Side-chain recognition between a minibinder and a cold-shock protein

A methionine in a loop of the target, a cold-shock protein from Actinomycetota, offered a flexible, nonpolar side chain to an 83-residue helical minibinder. The site also included strands and a short helix bearing an isoleucine. Every structure, and every gain, loss or lack of change described here, was computed rather than measured.

Target sequence: MQVNPLTLGISRGIVTQFDRETGLGIIACADGTELRFHCIAITDGSRSVEVGASVCFRVFPGMKGNAEAGVVEKL

Starting binder: SKSKLKILLELFEEADPSARAYLEEKILEFYEAKGIRRPPGEPVSEVPLSKDQERELLEWLENFFAAINPEFGRIVLRVLDND

A model of the two together, with the target as the first chain:
Amino acid sequence: MQVNPLTLGISRGIVTQFDRETGLGIIACADGTELRFHCIAITDGSRSVEVGASVCFRVFPGMKGNAEAGVVEKL
Amino acid sequence: SKSKLKILLELFEEADPSARAYLEEKILEFYEAKGIRRPPGEPVSEVPLSKDQERELLEWLENFFAAINPEFGRIVLRVLDND
């Protein structure tokens, strides 16, 4: 039984919204969770992602306990 | 003469203008969480903070942005280290 390193604290989802003006977007996960991200979190440095793109990411708590996505990698 | 927050906002904007706006949002979240009043229309960098509040904010920002993008976490760390 092998544990894929990408599954150790790593989540998957689909980008459902991305606003080029603010750099803010939303990732929807299969379990119904929605997480906000900012374009600086996109690891390839492009600051851009298409709606409908599959991504992996890590979940980080915000100041008010709200979760945000970081280390967003396009699949 | 410039406050650490003003310096940080300028550095974020140089790296990416949308990152400045995102940083301002996170500073506002800290103010709300700590009950720090911001007069309507005042820039987040003009709100008076104690030395302890400023350090706490900068440390939280460094941890948050290091998790989001290490380049931006290092920018915060540089400002923290310029005591």

All replacements were in the binder, and each mutant was made from and compared with the best design so far.

1. The first mutant combined Y22→T, E32→F and E71→D. In helix 2, Y22 had packed against target L24, H38 and I40 and hydrogen-bonded to target E68, while E32 formed a salt bridge with target K64. E71, in helix 4, had grazed target R47. The modelled interface deteriorated sharply, and no reliable pose emerged. Losing the tyrosine ring was a plausible cause, though it was not isolated here.

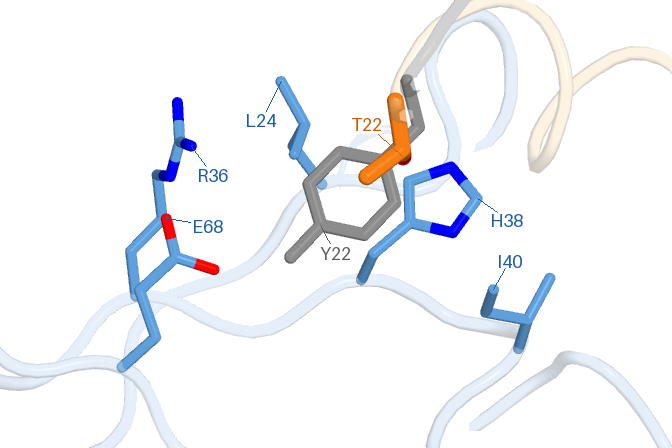
Y22→T laid onto the earlier pose, with the old side chain gray, the new one orange, and target L24, R36, H38, I40 and E68 blue. Only one of the repeated predictions is pictured each time, with dashes for its possible hydrogen bonds; a bond that most other predictions lack is treated as absent in the text.

2. N69→P changed a loop residue that hydrogen-bonded to the backbone of target I40. It was predicted to diminish binding greatly, leaving no dependable pose. Proline cannot donate a hydrogen bond, and its ring may also have strained the loop.

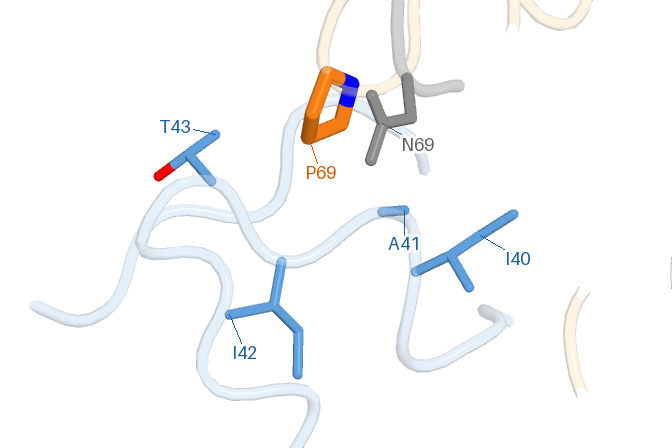
N69→P beside target I40, A41, I42 and T43.

3. F72→Y added a hydroxyl to a helix 4 ring that rested on target I40. Predicted binding was essentially unchanged, and F72 stayed. Tyrosine still packed on I40, suggesting that the ring mattered and the hydroxyl added little.

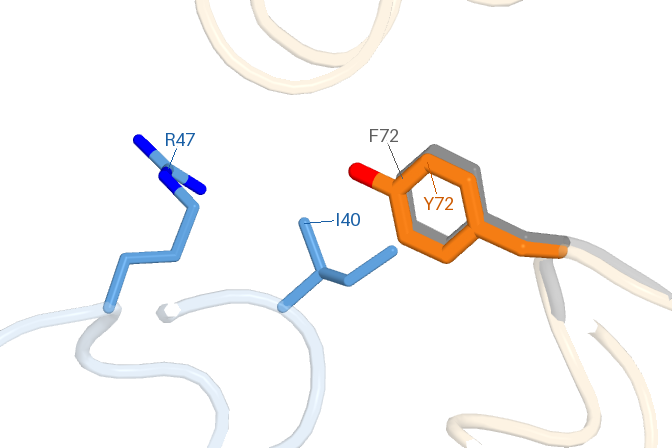
F72→Y with target I40 and R47.

4. A21→G removed a helix 2 methyl group that had no steady target contact. This mutant outperformed the starting design in silico and was carried forward. Glycine made no contact either, while binder E29 took over from E32 in packing against target K64. The contacts did not explain the gain.

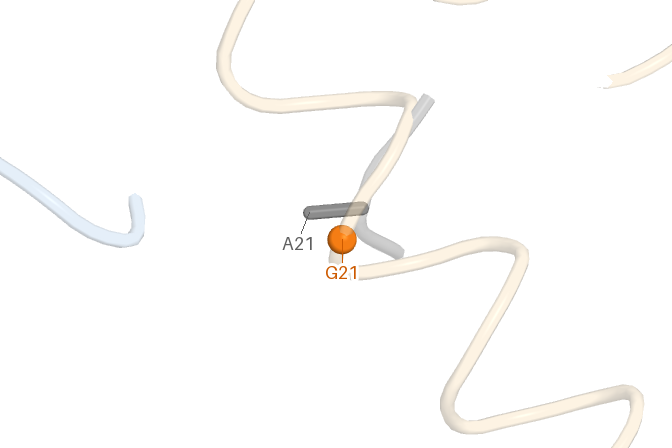
A21→G, with no target residue close enough to draw.

5. E42→M in a loop, L58→F in helix 3 and P70→A in helix 4 altered residues without lasting target contacts. The modelled interface held about level, and the set was not kept. The new residues also stayed clear of the target, although opposing effects could have cancelled.

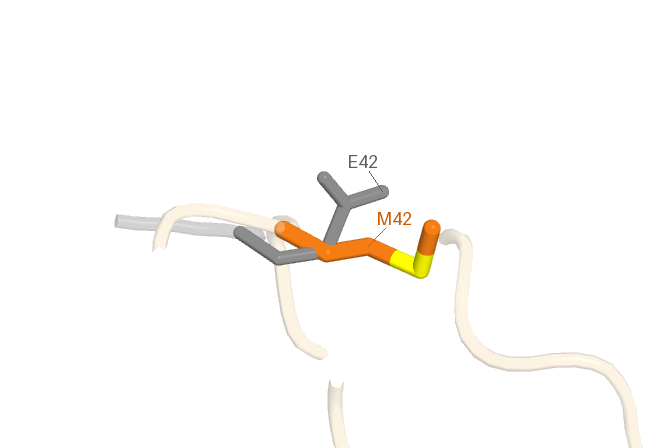
E42→M, with no target residue within drawing range.

6. A19→V, K26→Q and F72→M came together. In helix 2, A19 had brushed target H38 and I40, and K26 had paired with target E68 while lying near the like-charged target R36. F72 had packed on I40. The mutant was expected to reduce affinity severely. Valine pressed on I40, glutamine lost the salt bridge, methionine only skimmed I40 and target R47, and binder S18 lost a hydrogen bond to H38. Crowding, lost charge pairing or the missing ring could each have contributed.

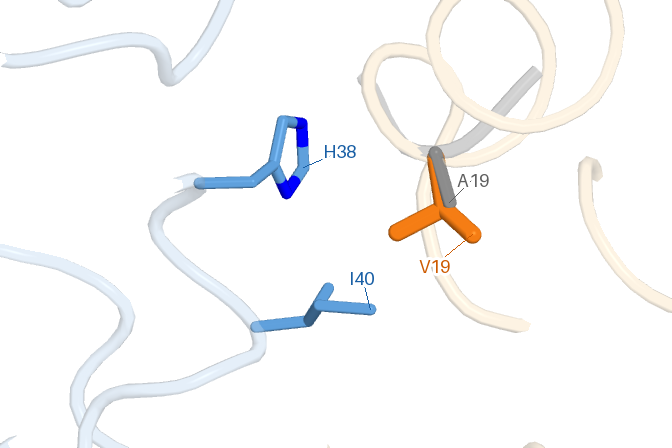
A19→V next to target H38 and I40.

7. P70→A was tried alone, at the start of helix 4, where proline had no steady target contact. It was predicted to boost binding and was retained. Alanine made no contact itself, but binder E29 now packed on target M63 and hydrogen-bonded to its backbone, and binder A33 met target K64, although the E32 salt bridge lapsed. The binder may have settled differently against this loop. The companion replacements in mutant 5 had apparently masked the benefit.

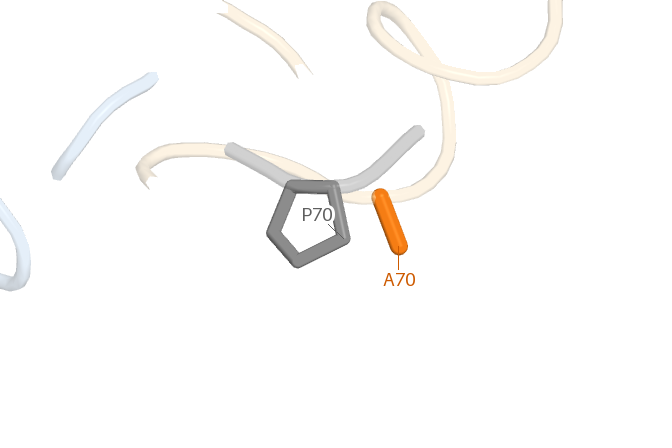
P70→A, with no target residue near enough to show.

8. E25→K, E29→H and N69→D were combined. In helix 2, E25 had formed a salt bridge with target R36, and E29 had lain against target G62 and M63, bonding to the M63 backbone. N69 had bonded to the target I40 backbone. The mutant underperformed drastically in silico and yielded no trustworthy pose. Lysine could have repelled R36, and aspartate lacks the amide donor of asparagine, but the effects could not be separated.

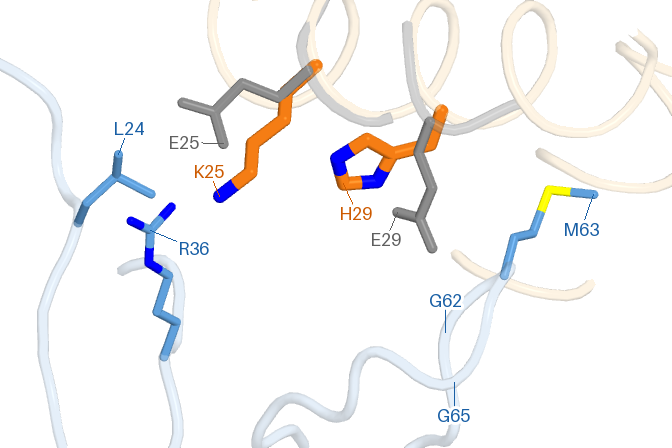
E29→H and E25→K with target L24, R36, G62, M63 and G65.

9. The next mutant carried K6→E, W60→R and A67→P. K6, in helix 1, had no steady target contact. In helix 3, W60 had packed on target M63 and A67 on target F60. The modelled interface improved, and all three replacements were adopted. E6 remained out of contact, P67 still met target F60, and R60 both packed on M63 and hydrogen-bonded to its backbone. Arginine's long stem and polar tip seemed suited to this dual role, though the credit could not be assigned from this mutant alone.

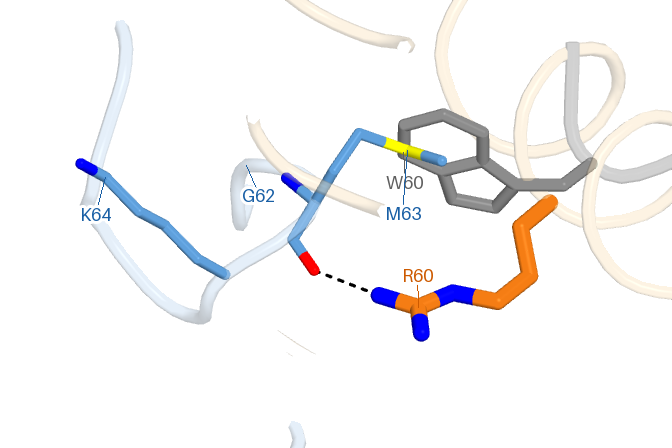
W60→R beside target G62, M63 and K64.

10. R60→W restored tryptophan where arginine had packed on and bonded to target M63, keeping E6 and P67. The reversal was predicted to weaken binding, so R60 stayed. Tryptophan still packed there, but the hydrogen bonds from binder positions 60 and 29 to the M63 backbone vanished. This isolated a contribution from arginine, probably through its engagement of the loop's main chain.

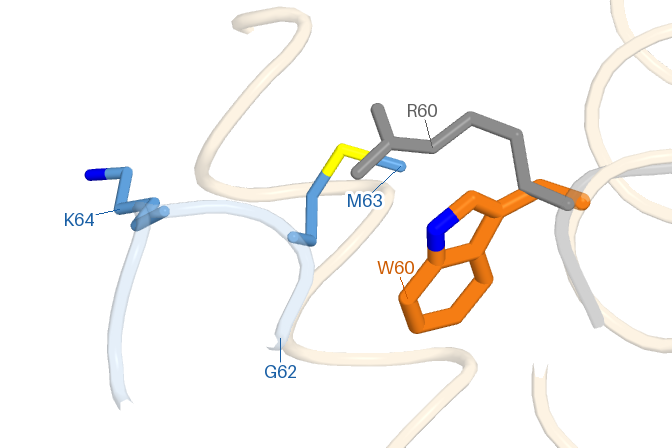
R60→W beside target G62, M63 and K64.

11. F72→L put a branched aliphatic group in place of the ring on target I40. A large drop in affinity was expected. Leucine still reached I40, but the pose shifted, and binder S18 lost its packing on target T22 and a hydrogen bond to target H38. Given the tolerance of tyrosine and the poor showing of the methionine-containing mutant, an aromatic ring seemed to seat the binder better than greasiness alone.

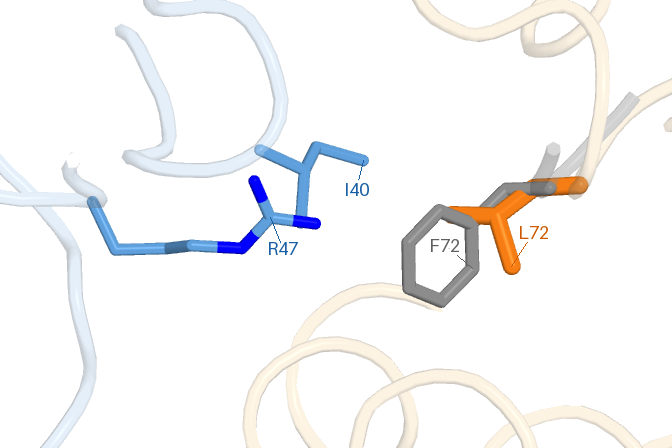
F72→L with target I40 and R47.

12. Y22→D, E32→D and E71→K were introduced together. Y22 had contacted target L24, H38, I40 and E68, while E32 and E71 by now formed salt bridges with target K64 and R47, respectively. Predicted binding diminished steeply, with no credible pose. Ring loss, a shortened acid and a charge reversal near R47 were all possible causes.

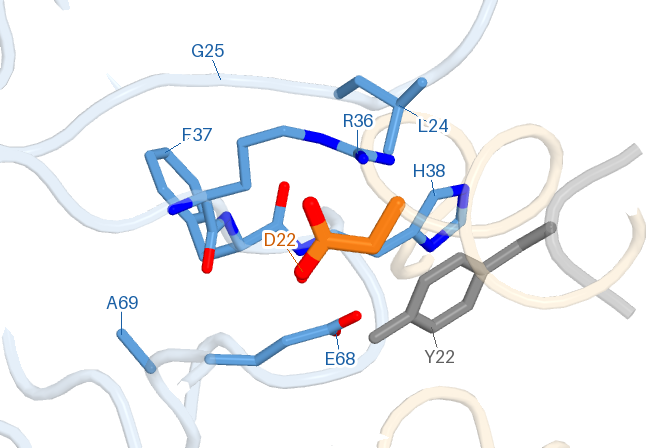
Y22→D laid onto the earlier pose, among target residues including L24, R36, H38 and E68.

13. F64→E replaced a helix 3 ring that lay against target G62 and E68. This mutant underperformed the best design so far in silico. The glutamate lost that packing and sat close to E68, and binder E29 lost its bond to the target M63 backbone. Repulsion between the acids probably compounded the loss of the ring.

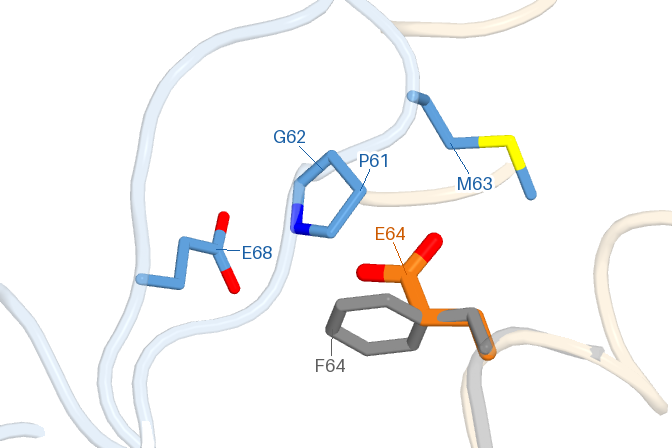
F64→E with target P61, G62, M63 and E68.

14. A19→R enlarged a residue that only lightly touched target H38 and I40. The modelled interface deteriorated markedly. Arginine approached the like-charged target R47, the salt bridge from binder E71 to R47 disappeared, and binder S18 lost a hydrogen bond to H38. That bond was also lost in the mutant containing V19, hinting that this position had little room to spare.

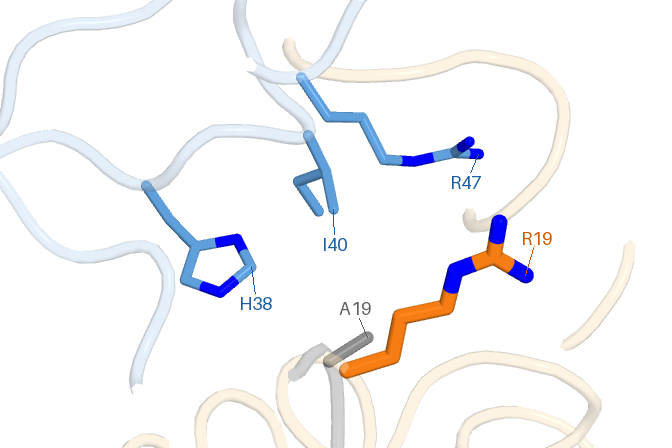
A19→R near target H38, I40 and R47.

15. Y22→L alone exchanged the tyrosine that spanned target L24, H38 and I40 and bonded to target E68. It was predicted to weaken binding profoundly, and no reliable pose was found. Leucine kept the nonpolar character but presumably could supply neither the broad, flat face nor the hydroxyl.

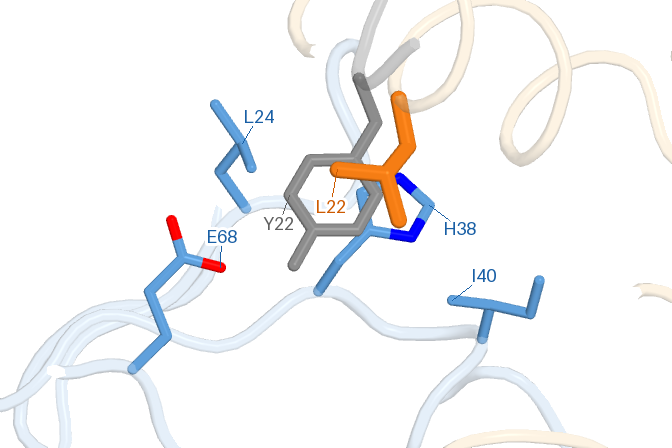
Y22→L with target L24, H38, I40 and E68.

16. Y22→E placed an acid at the same position, where tyrosine had covered that patch and bonded to target E68. Affinity was expected to fall heavily, and the pose was again undefined. Charge repulsion may have contributed, but the feature common to every replacement of Y22 was loss of the phenolic ring.

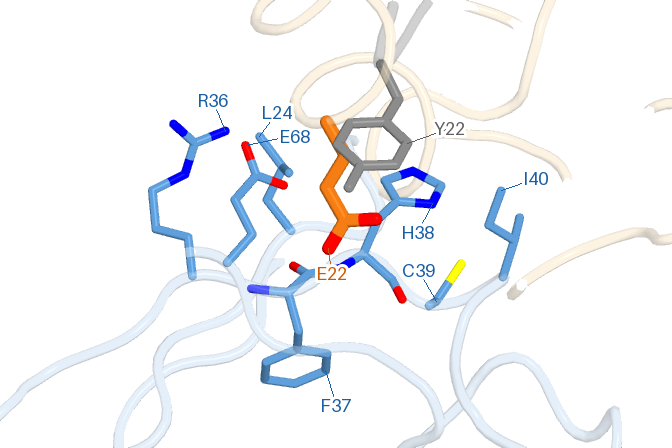
Y22→E laid onto the earlier pose, among target residues including L24, H38, I40 and E68.

17. L61→V shortened a helix 3 side chain that packed on target M63. The mutant fell far behind in silico and had no convincing pose. Valine may have failed to reach the methionine, or its branching near the backbone may have unsettled the helix.

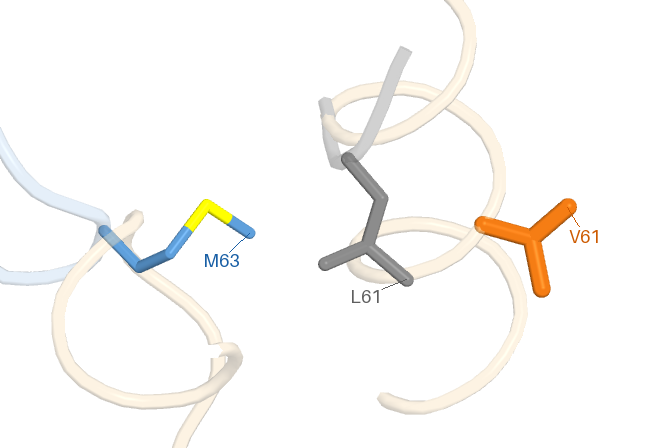
L61→V laid onto the earlier pose, beside target M63.

18. E71→Y replaced the glutamate paired with target R47. It was predicted to diminish binding substantially. Tyrosine made no steady target contact, suggesting that this position needed the negative charge.

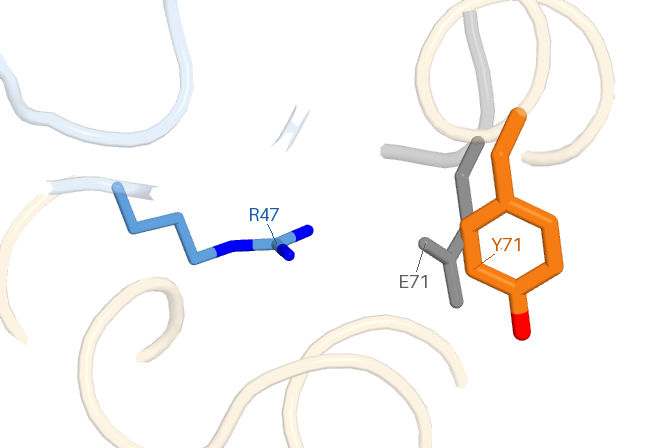
E71→Y with target R47.

The best design overall was mutant 9, which carried K6→E, A21→G, W60→R, A67→P and P70→A. It far outperformed the start in silico, and its interface was predicted with confidence.

Final binder: SKSKLEILLELFEEADPSARGYLEEKILEFYEAKGIRRPPGEPVSEVPLSKDQERELLERLENFFAPINAEFGRIVLRVLDND

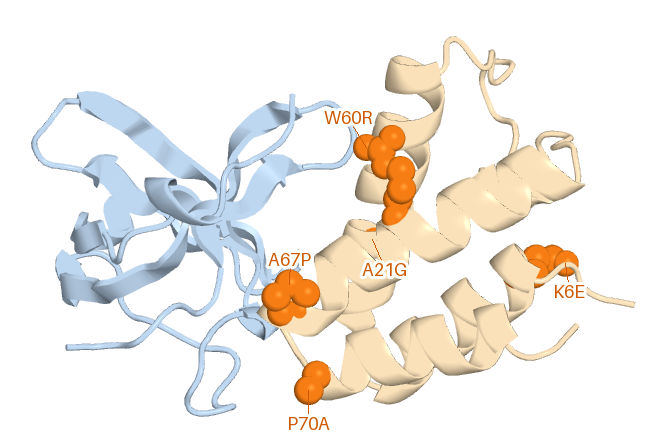
The final complex, with the target pale blue, the binder pale orange and side chains that differ from the start as orange spheres.

Around target I40, the predictions favored tyrosine at binder position 22, reaching across target L24 and H38 to E68, and phenylalanine or tyrosine at 72. They also favored a small residue at 19 and asparagine at 69 to bond to the target backbone. Along the target's M63 loop, the preferred binder residues were arginine at 60, leucine at 61 and phenylalanine at 64. Glutamate at 71 suited target R47. The salt bridges of binder D16, E25, K26 and E32 were present in the final model but never tested singly. Away from direct contact, glycine at 21 and alanine at 70 were favored for less certain reasons. The predictions argued against nonaromatic residues at 22 or 72, proline at 69, valine at 61, and like charges facing target R47 or, from position 64, target E68.